The surface this binder is modelled to cover on Escherichia coli ribosome rescue factor SmrB takes in several loops, a short strand and a neighbouring helix, along with part of the N-terminal region. It offers a mix of hydrophobic, polar and charged side chains.

Target sequence: MKKKTTLSEEDQALFRQLMAGTRKIKQDTIVHRPQRKKISEVPVKRLIQEQADASHYFSDEFQPLLNTEGPVKYVRPDVSHFEAKKLRRGDYSPELFLDLHGLTQLQAKQELGALIAACRREHVFCACVMHGHGKHILKQQTPLWLAQHPHVMAFHQAPKEYGGDAALLVLIEVEEWLPPELP

Starting minibinder, 94 residues: SNEELFENYQKMAREAKERVKELVEKGELTFENLKKVFEELLKKYGFSIEIDDEDLKILLFIIKEADDMKEVLEDVDDFVSNLYQKEYARRLSQ

Every structure and binding effect here is computed, not measured. Each candidate is made from the running best, initially the starting design, which has no reliable predicted pose on the target.

Can you tell me what E65K/E71D does to affinity for the target? It leaves predicted affinity just as poor. Binder Glu65 in helix 3 reverses its charge, and Glu71 in helix 4 becomes a shorter acid. Neither version docks convincingly, so the starting design stays.

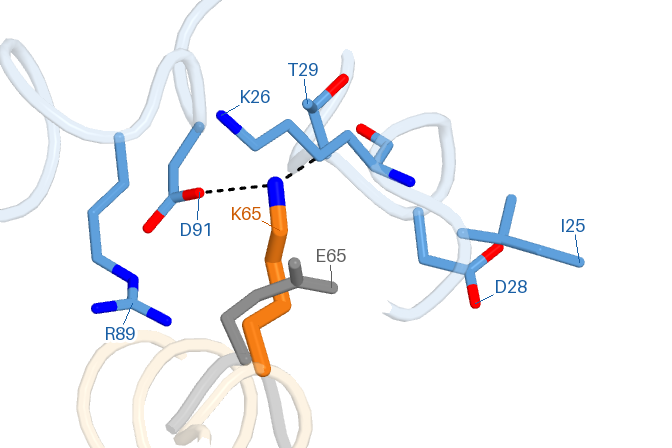
E65K with the old binder overlaid on the new pose, showing the old side chain in gray, the new in orange, and target Ile25, Lys26, Asp28, Thr29, Arg89 and Asp91 in blue. Each close-up shows one of several predicted models, with close polar atoms joined by dashes; the text counts only contacts that most of the models share.

True or false: I62L strengthens binding to the target? False; predicted binding is essentially unchanged. Leucine moves the side-chain branch at binder position 62 in helix 3 while keeping it hydrophobic. No dependable pose emerges, and the substitution is dropped.

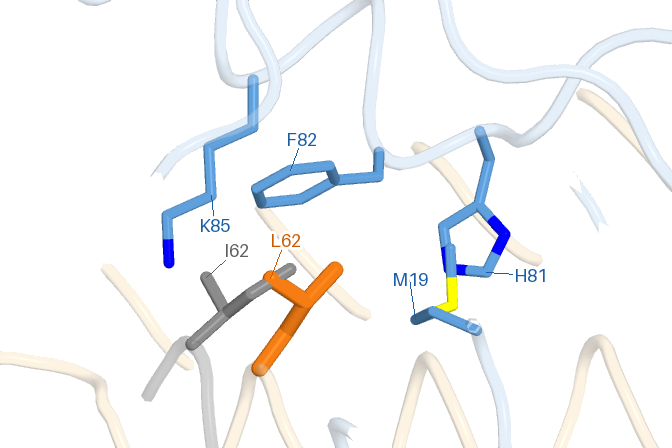
I62L with target Met19, His81, Phe82 and Lys85.

Is I58N/L92Y something I'd regret ordering, binding-wise? Not especially; binding is expected to be as poor as before. The binder trades hydrophobic Ile58 in helix 3 for an amide and Leu92 in helix 4 for an aromatic ring. Its placement remains uncertain, and neither change is kept.

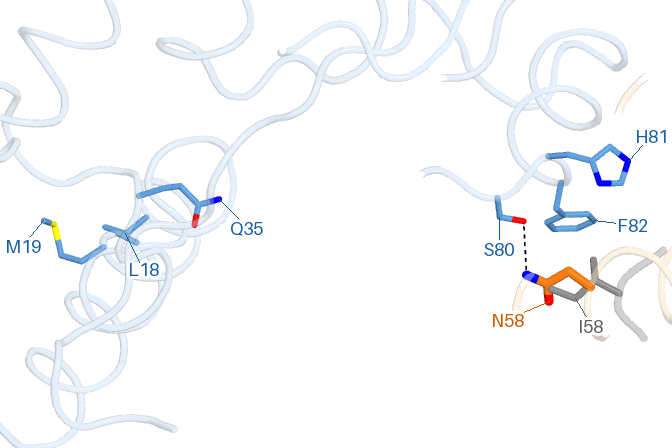
I58N with target Leu18, Met19, Gln35, Ser80, His81 and Phe82.

If we swap in R14Y, does the binder hold onto the target any differently? Not really; the predicted hold stays poor. Binder helix 1 loses a positive charge and gains a ring, with no trustworthy contacts before or after. We stay with the starting design.

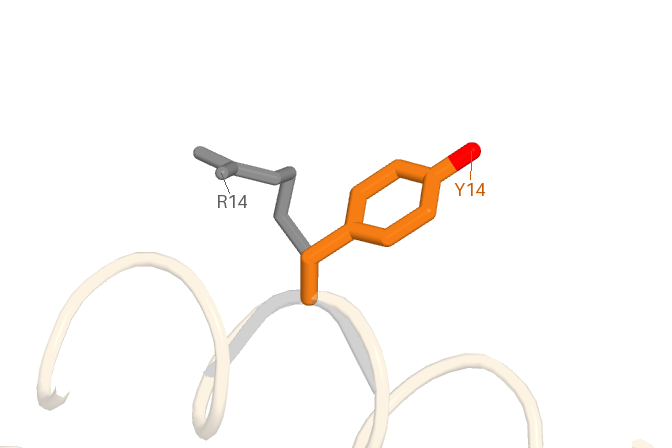
R14Y with the old binder overlaid on the new pose and no target residue near enough to draw.

Would L92V hurt the binder's grip on the target? No, the modelled grip stays equally weak. Trimming binder Leu92 near the end of helix 4 leaves the docking unresolved, and the candidate is set aside.

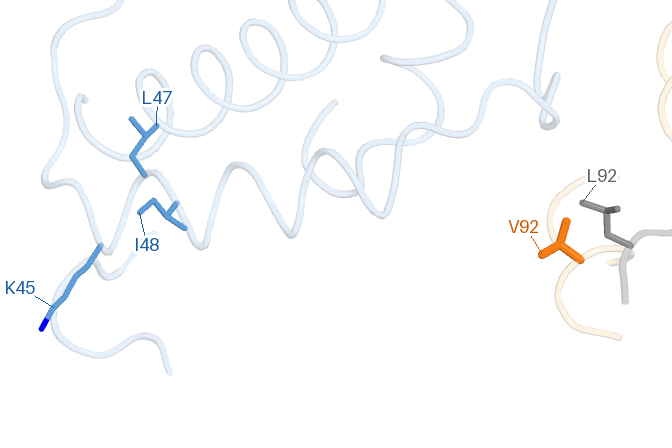
L92V with target Lys45, Leu47 and Ile48.

Imagine a binder that differs from the running best only by D52L/E74R. How would its affinity compare? Predicted affinity is comparable, and still poor. Replacing binder Asp52 in a loop and Glu74 in helix 4 makes the surface less negative but yields no credible pose. Neither substitution goes forward.

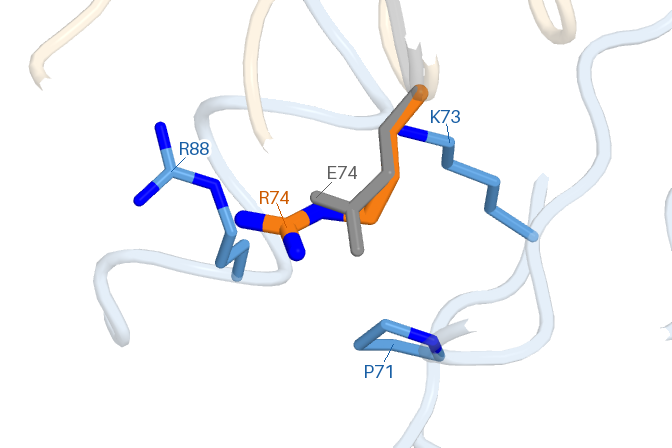
E74R with target Pro71, Lys73 and Arg88, the old binder overlaid on the new pose.

Can you tell me what F6L does to affinity? It raises predicted affinity greatly, and this candidate becomes the running best. The binder now has a credible pose, in which Leu6 of helix 1 just brushes target Leu65, Leu66 and Asn67. Such light contact does not explain so large a gain.

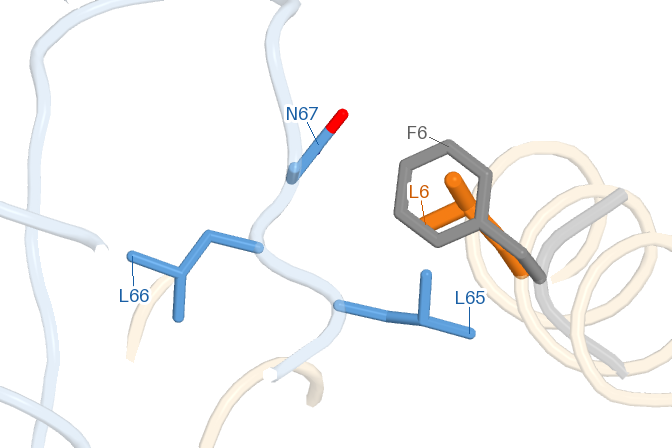
F6L with target Leu65, Leu66 and Asn67.

True or false: K57L/S81N strengthens binding? True, predicted binding improves, and both substitutions are carried forward. In binder helix 4, Ser81 only grazes target Lys73, whereas the larger Asn81 rests against it. Binder position 57 in helix 3 has no consistent target contact as either lysine or leucine.

Elsewhere, binder Leu5 settles against target Leu65, and binder Gln10 gains a hydrogen bond to target Thr68. The hydrogen bond to the target's Leu65 backbone passes from binder Tyr84 to Gln85. Asparagine's longer reach may help, but the two substitutions cannot be credited separately.

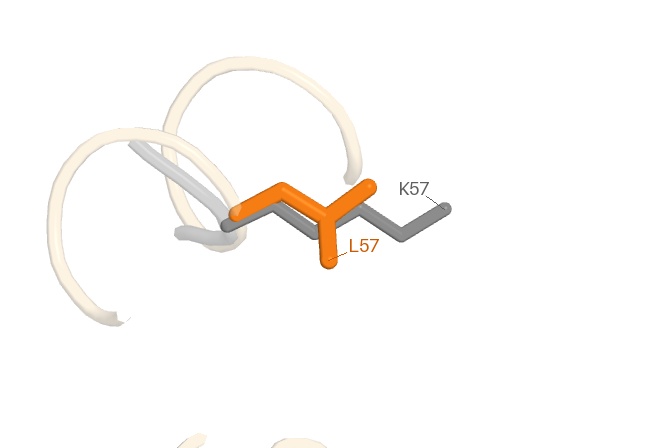
K57L, with no target residue near enough to draw.

Is D75Q/D77Y something I'd regret ordering? Probably; predicted binding gets far worse, and the pair is discarded. In helix 4 of the running best, Asp75 lies against target Lys85 and forms salt bridges with Lys85 and Arg88, while binder Asp77 pairs with target Lys73. Glutamine and tyrosine are uncharged, and the candidate has no reliable pose. Lost charge pairing is the likely cause, though either change could dominate.

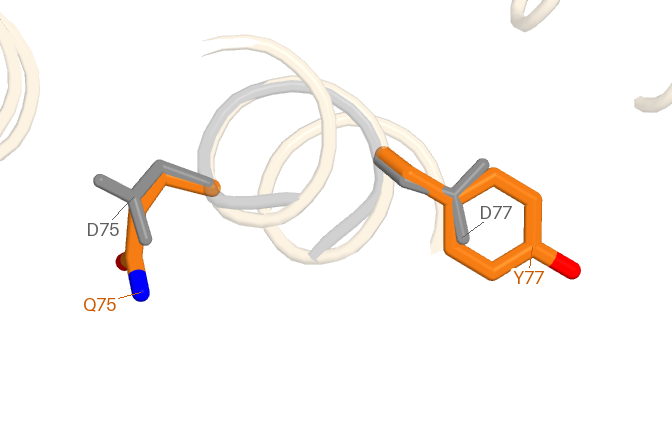
D75Q/D77Y with the old binder overlaid on the new pose and no target residue near enough to draw.

If we swap in L6F/R90K, does the binder hold on any differently? Yes, it is predicted to hold on slightly better, making this the running best. Binder Leu6 only skims target Leu66 and Thr68, while the restored Phe6 lies along the target loop from Leu65 to Thr68. Binder position 90 in helix 4 makes no lasting contact before or after. Binder Tyr84 takes back the Leu65 backbone hydrogen bond from Gln85, and binder Leu5 and Tyr9 lose their packing against target Leu65 and Asn67, respectively.

The broad ring may suit this loop, although its effect is not isolated. Phenylalanine is also present in the poorly docked starting design, so its value seems to depend on the rest of the binder.

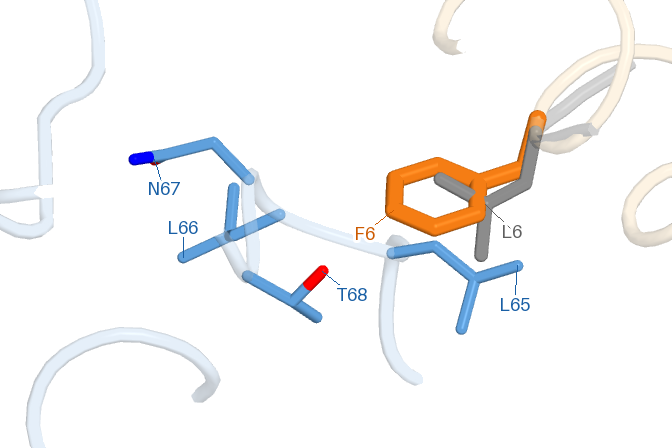
L6F with target Leu65, Leu66, Asn67 and Thr68, the old binder overlaid on the new pose.

Would F61I/Q85Y hurt the binder's grip? Yes, it is expected to weaken binding, so the running best stands. Binder Phe61 in helix 3 sits against target Phe15; Ile61 keeps that contact and adds target Leu7. Binder Gln85 in helix 4 leans on target Tyr74; Tyr85 does too, while also packing against target Leu65 and hydrogen bonding to the Leu65 and Lys73 backbones.

Binder Asn2 and Thr30 pick up target Gln63 and Lys4, respectively, but binder Phe6 loses its packing with target Leu66, Asn67 and Thr68. Perhaps that loss outweighs the gains: a substitution needs judging across the whole interface.

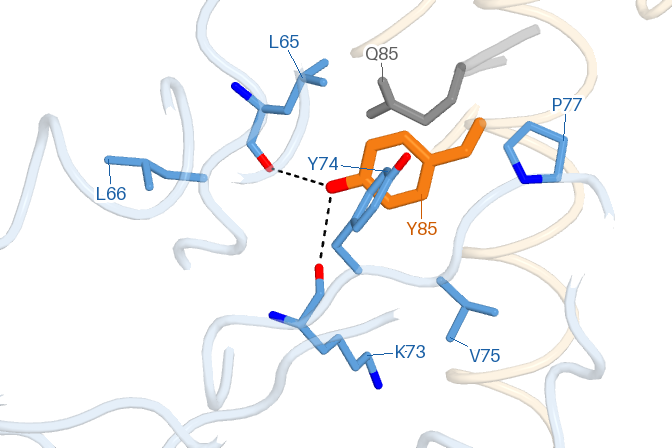
Q85Y with target Leu65, Leu66, Lys73, Tyr74, Val75 and Pro77.

Imagine changing the running best only by I62V. How would affinity compare? Computed affinity is roughly unchanged, and Ile62 is retained. The smaller valine in binder helix 3 still meets target Phe82, suggesting some tolerance of size here.

Binder Val24 and Leu29 gain contacts with target Thr5, and the binder's Phe31 backbone bonds to target Asp11. These may offset the lost contacts of binder Phe6, Arg14 and Leu59 with target Asn67, Glu69 and His81, respectively.

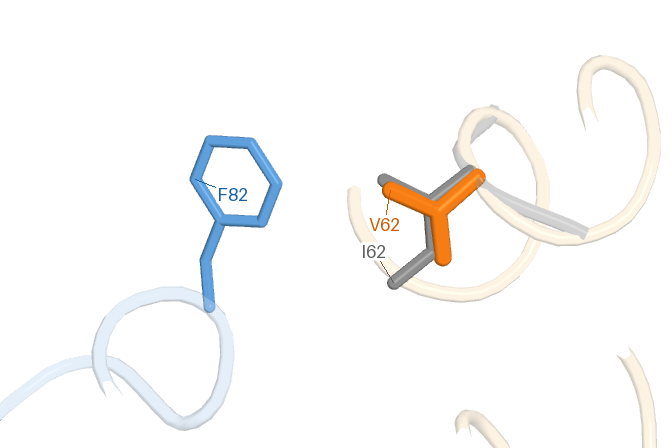
I62V with target Phe82, the old binder overlaid on the new pose.

Can you tell me what D55T does to affinity? It lowers predicted affinity sharply and is not kept. Binder Asp55 in helix 3 nestles against target His81 and hydrogen bonds to it through its own backbone. With threonine, no dependable pose remains. Threonine could make the same backbone bond in principle, so the cause may be the missing charge, or a beta-branched side chain disturbing the helix.

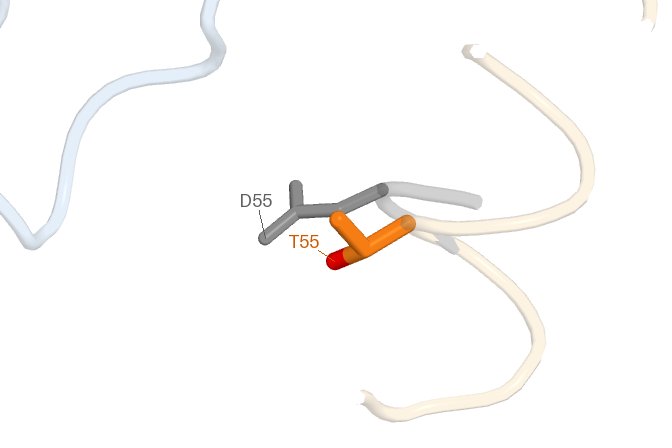
D55T with the old binder overlaid on the new pose and no target residue near enough to draw.

True or false: E74D/D78W strengthens binding? False; modelled binding gets far weaker, and both substitutions are dropped. In binder helix 4, Glu74 forms a salt bridge with target Arg88, while Asp78 bridges target Lys73 and Arg88 and fits against Lys73 and Ala84. The candidate no longer docks convincingly. A shorter acid may fall short of the arginine, and bulky, neutral tryptophan may crowd the site while removing a charge, but their shares are unknown.

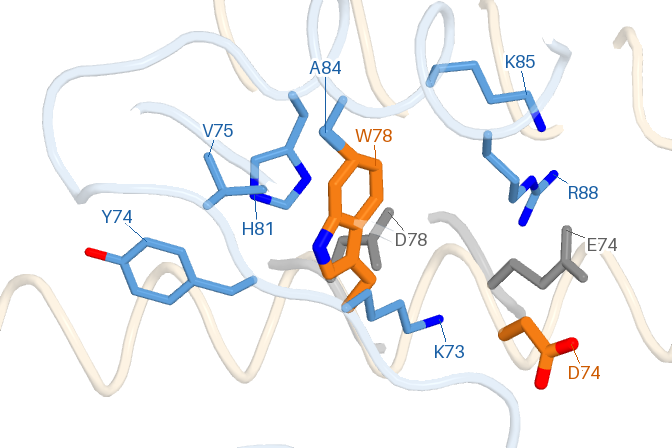
E74D/D78W with target Lys73, Tyr74, Val75, His81, Ala84, Lys85 and Arg88.

Is A66S something I'd regret ordering? Not really; predicted binding is about the same, and the running best stays. Ala66, in a binder loop, grazes target Lys4, while the more polar Ser66 grazes Lys3. Binder Asn2, Val24 and Glu54 gain contacts with target Gln63, Lys3 and Arg23, respectively. Binder Asp55 loses its packing against target His81, and binder Glu71 its salt bridge to target Lys85. These shifts appear to balance out.

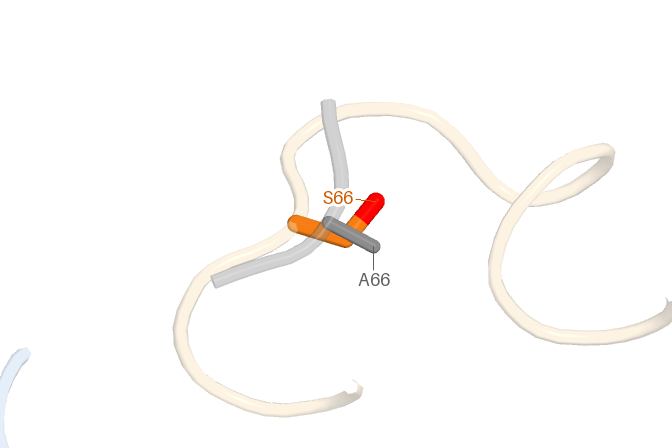
A66S with the old binder overlaid on the new pose and no target residue near enough to draw.

The overall best is the L6F/R90K candidate, which has a confidently modelled interface and is predicted to bind far better than the start. Because position 6 returns to phenylalanine, its net changes are K57L/S81N/R90K.

Final sequence: SNEELFENYQKMAREAKERVKELVEKGELTFENLKKVFEELLKKYGFSIEIDDEDLLILLFIIKEADDMKEVLEDVDDFVNNLYQKEYAKRLSQ

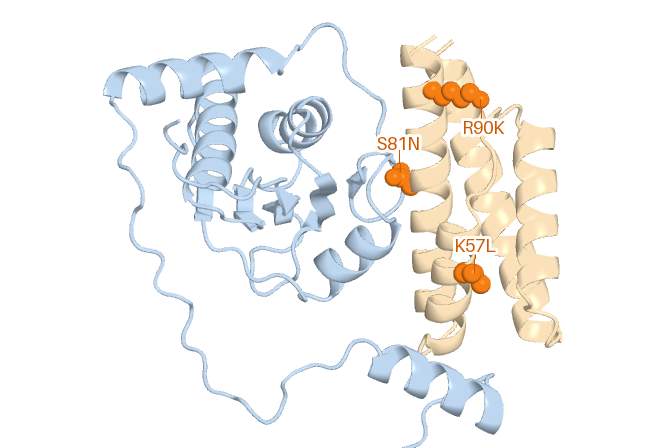
The whole final complex, with the target pale blue, the binder pale orange and the side chains that differ from the start as orange spheres.

The predictions favor an acidic face on binder helix 4, where Glu74, Asp75, Asp77 and Asp78 meet the target's basic Lys73, Lys85 and Arg88. The salt bridge from binder Glu71 looks more dispensable. On helix 3, they favor Asp55 beside target His81, with hydrophobic side chains at 58, 59, 61 and 62 covering target His81, Phe82 and Phe15; isoleucine or valine serves at 62.

Along the target's Leu65 to Thr68 loop, the favored binder has a hydrophobic residue at 6, leucine or phenylalanine depending on context, and hydrogen bonding side chains such as Gln10 and Tyr84. Binder Asn81 adds packing against target Lys73, though its own benefit is not isolated. The predictions argue against threonine at 55, against trading the helix 4 aspartates for neutral or bulky residues, and against gaining local contacts at the expense of packing along that loop.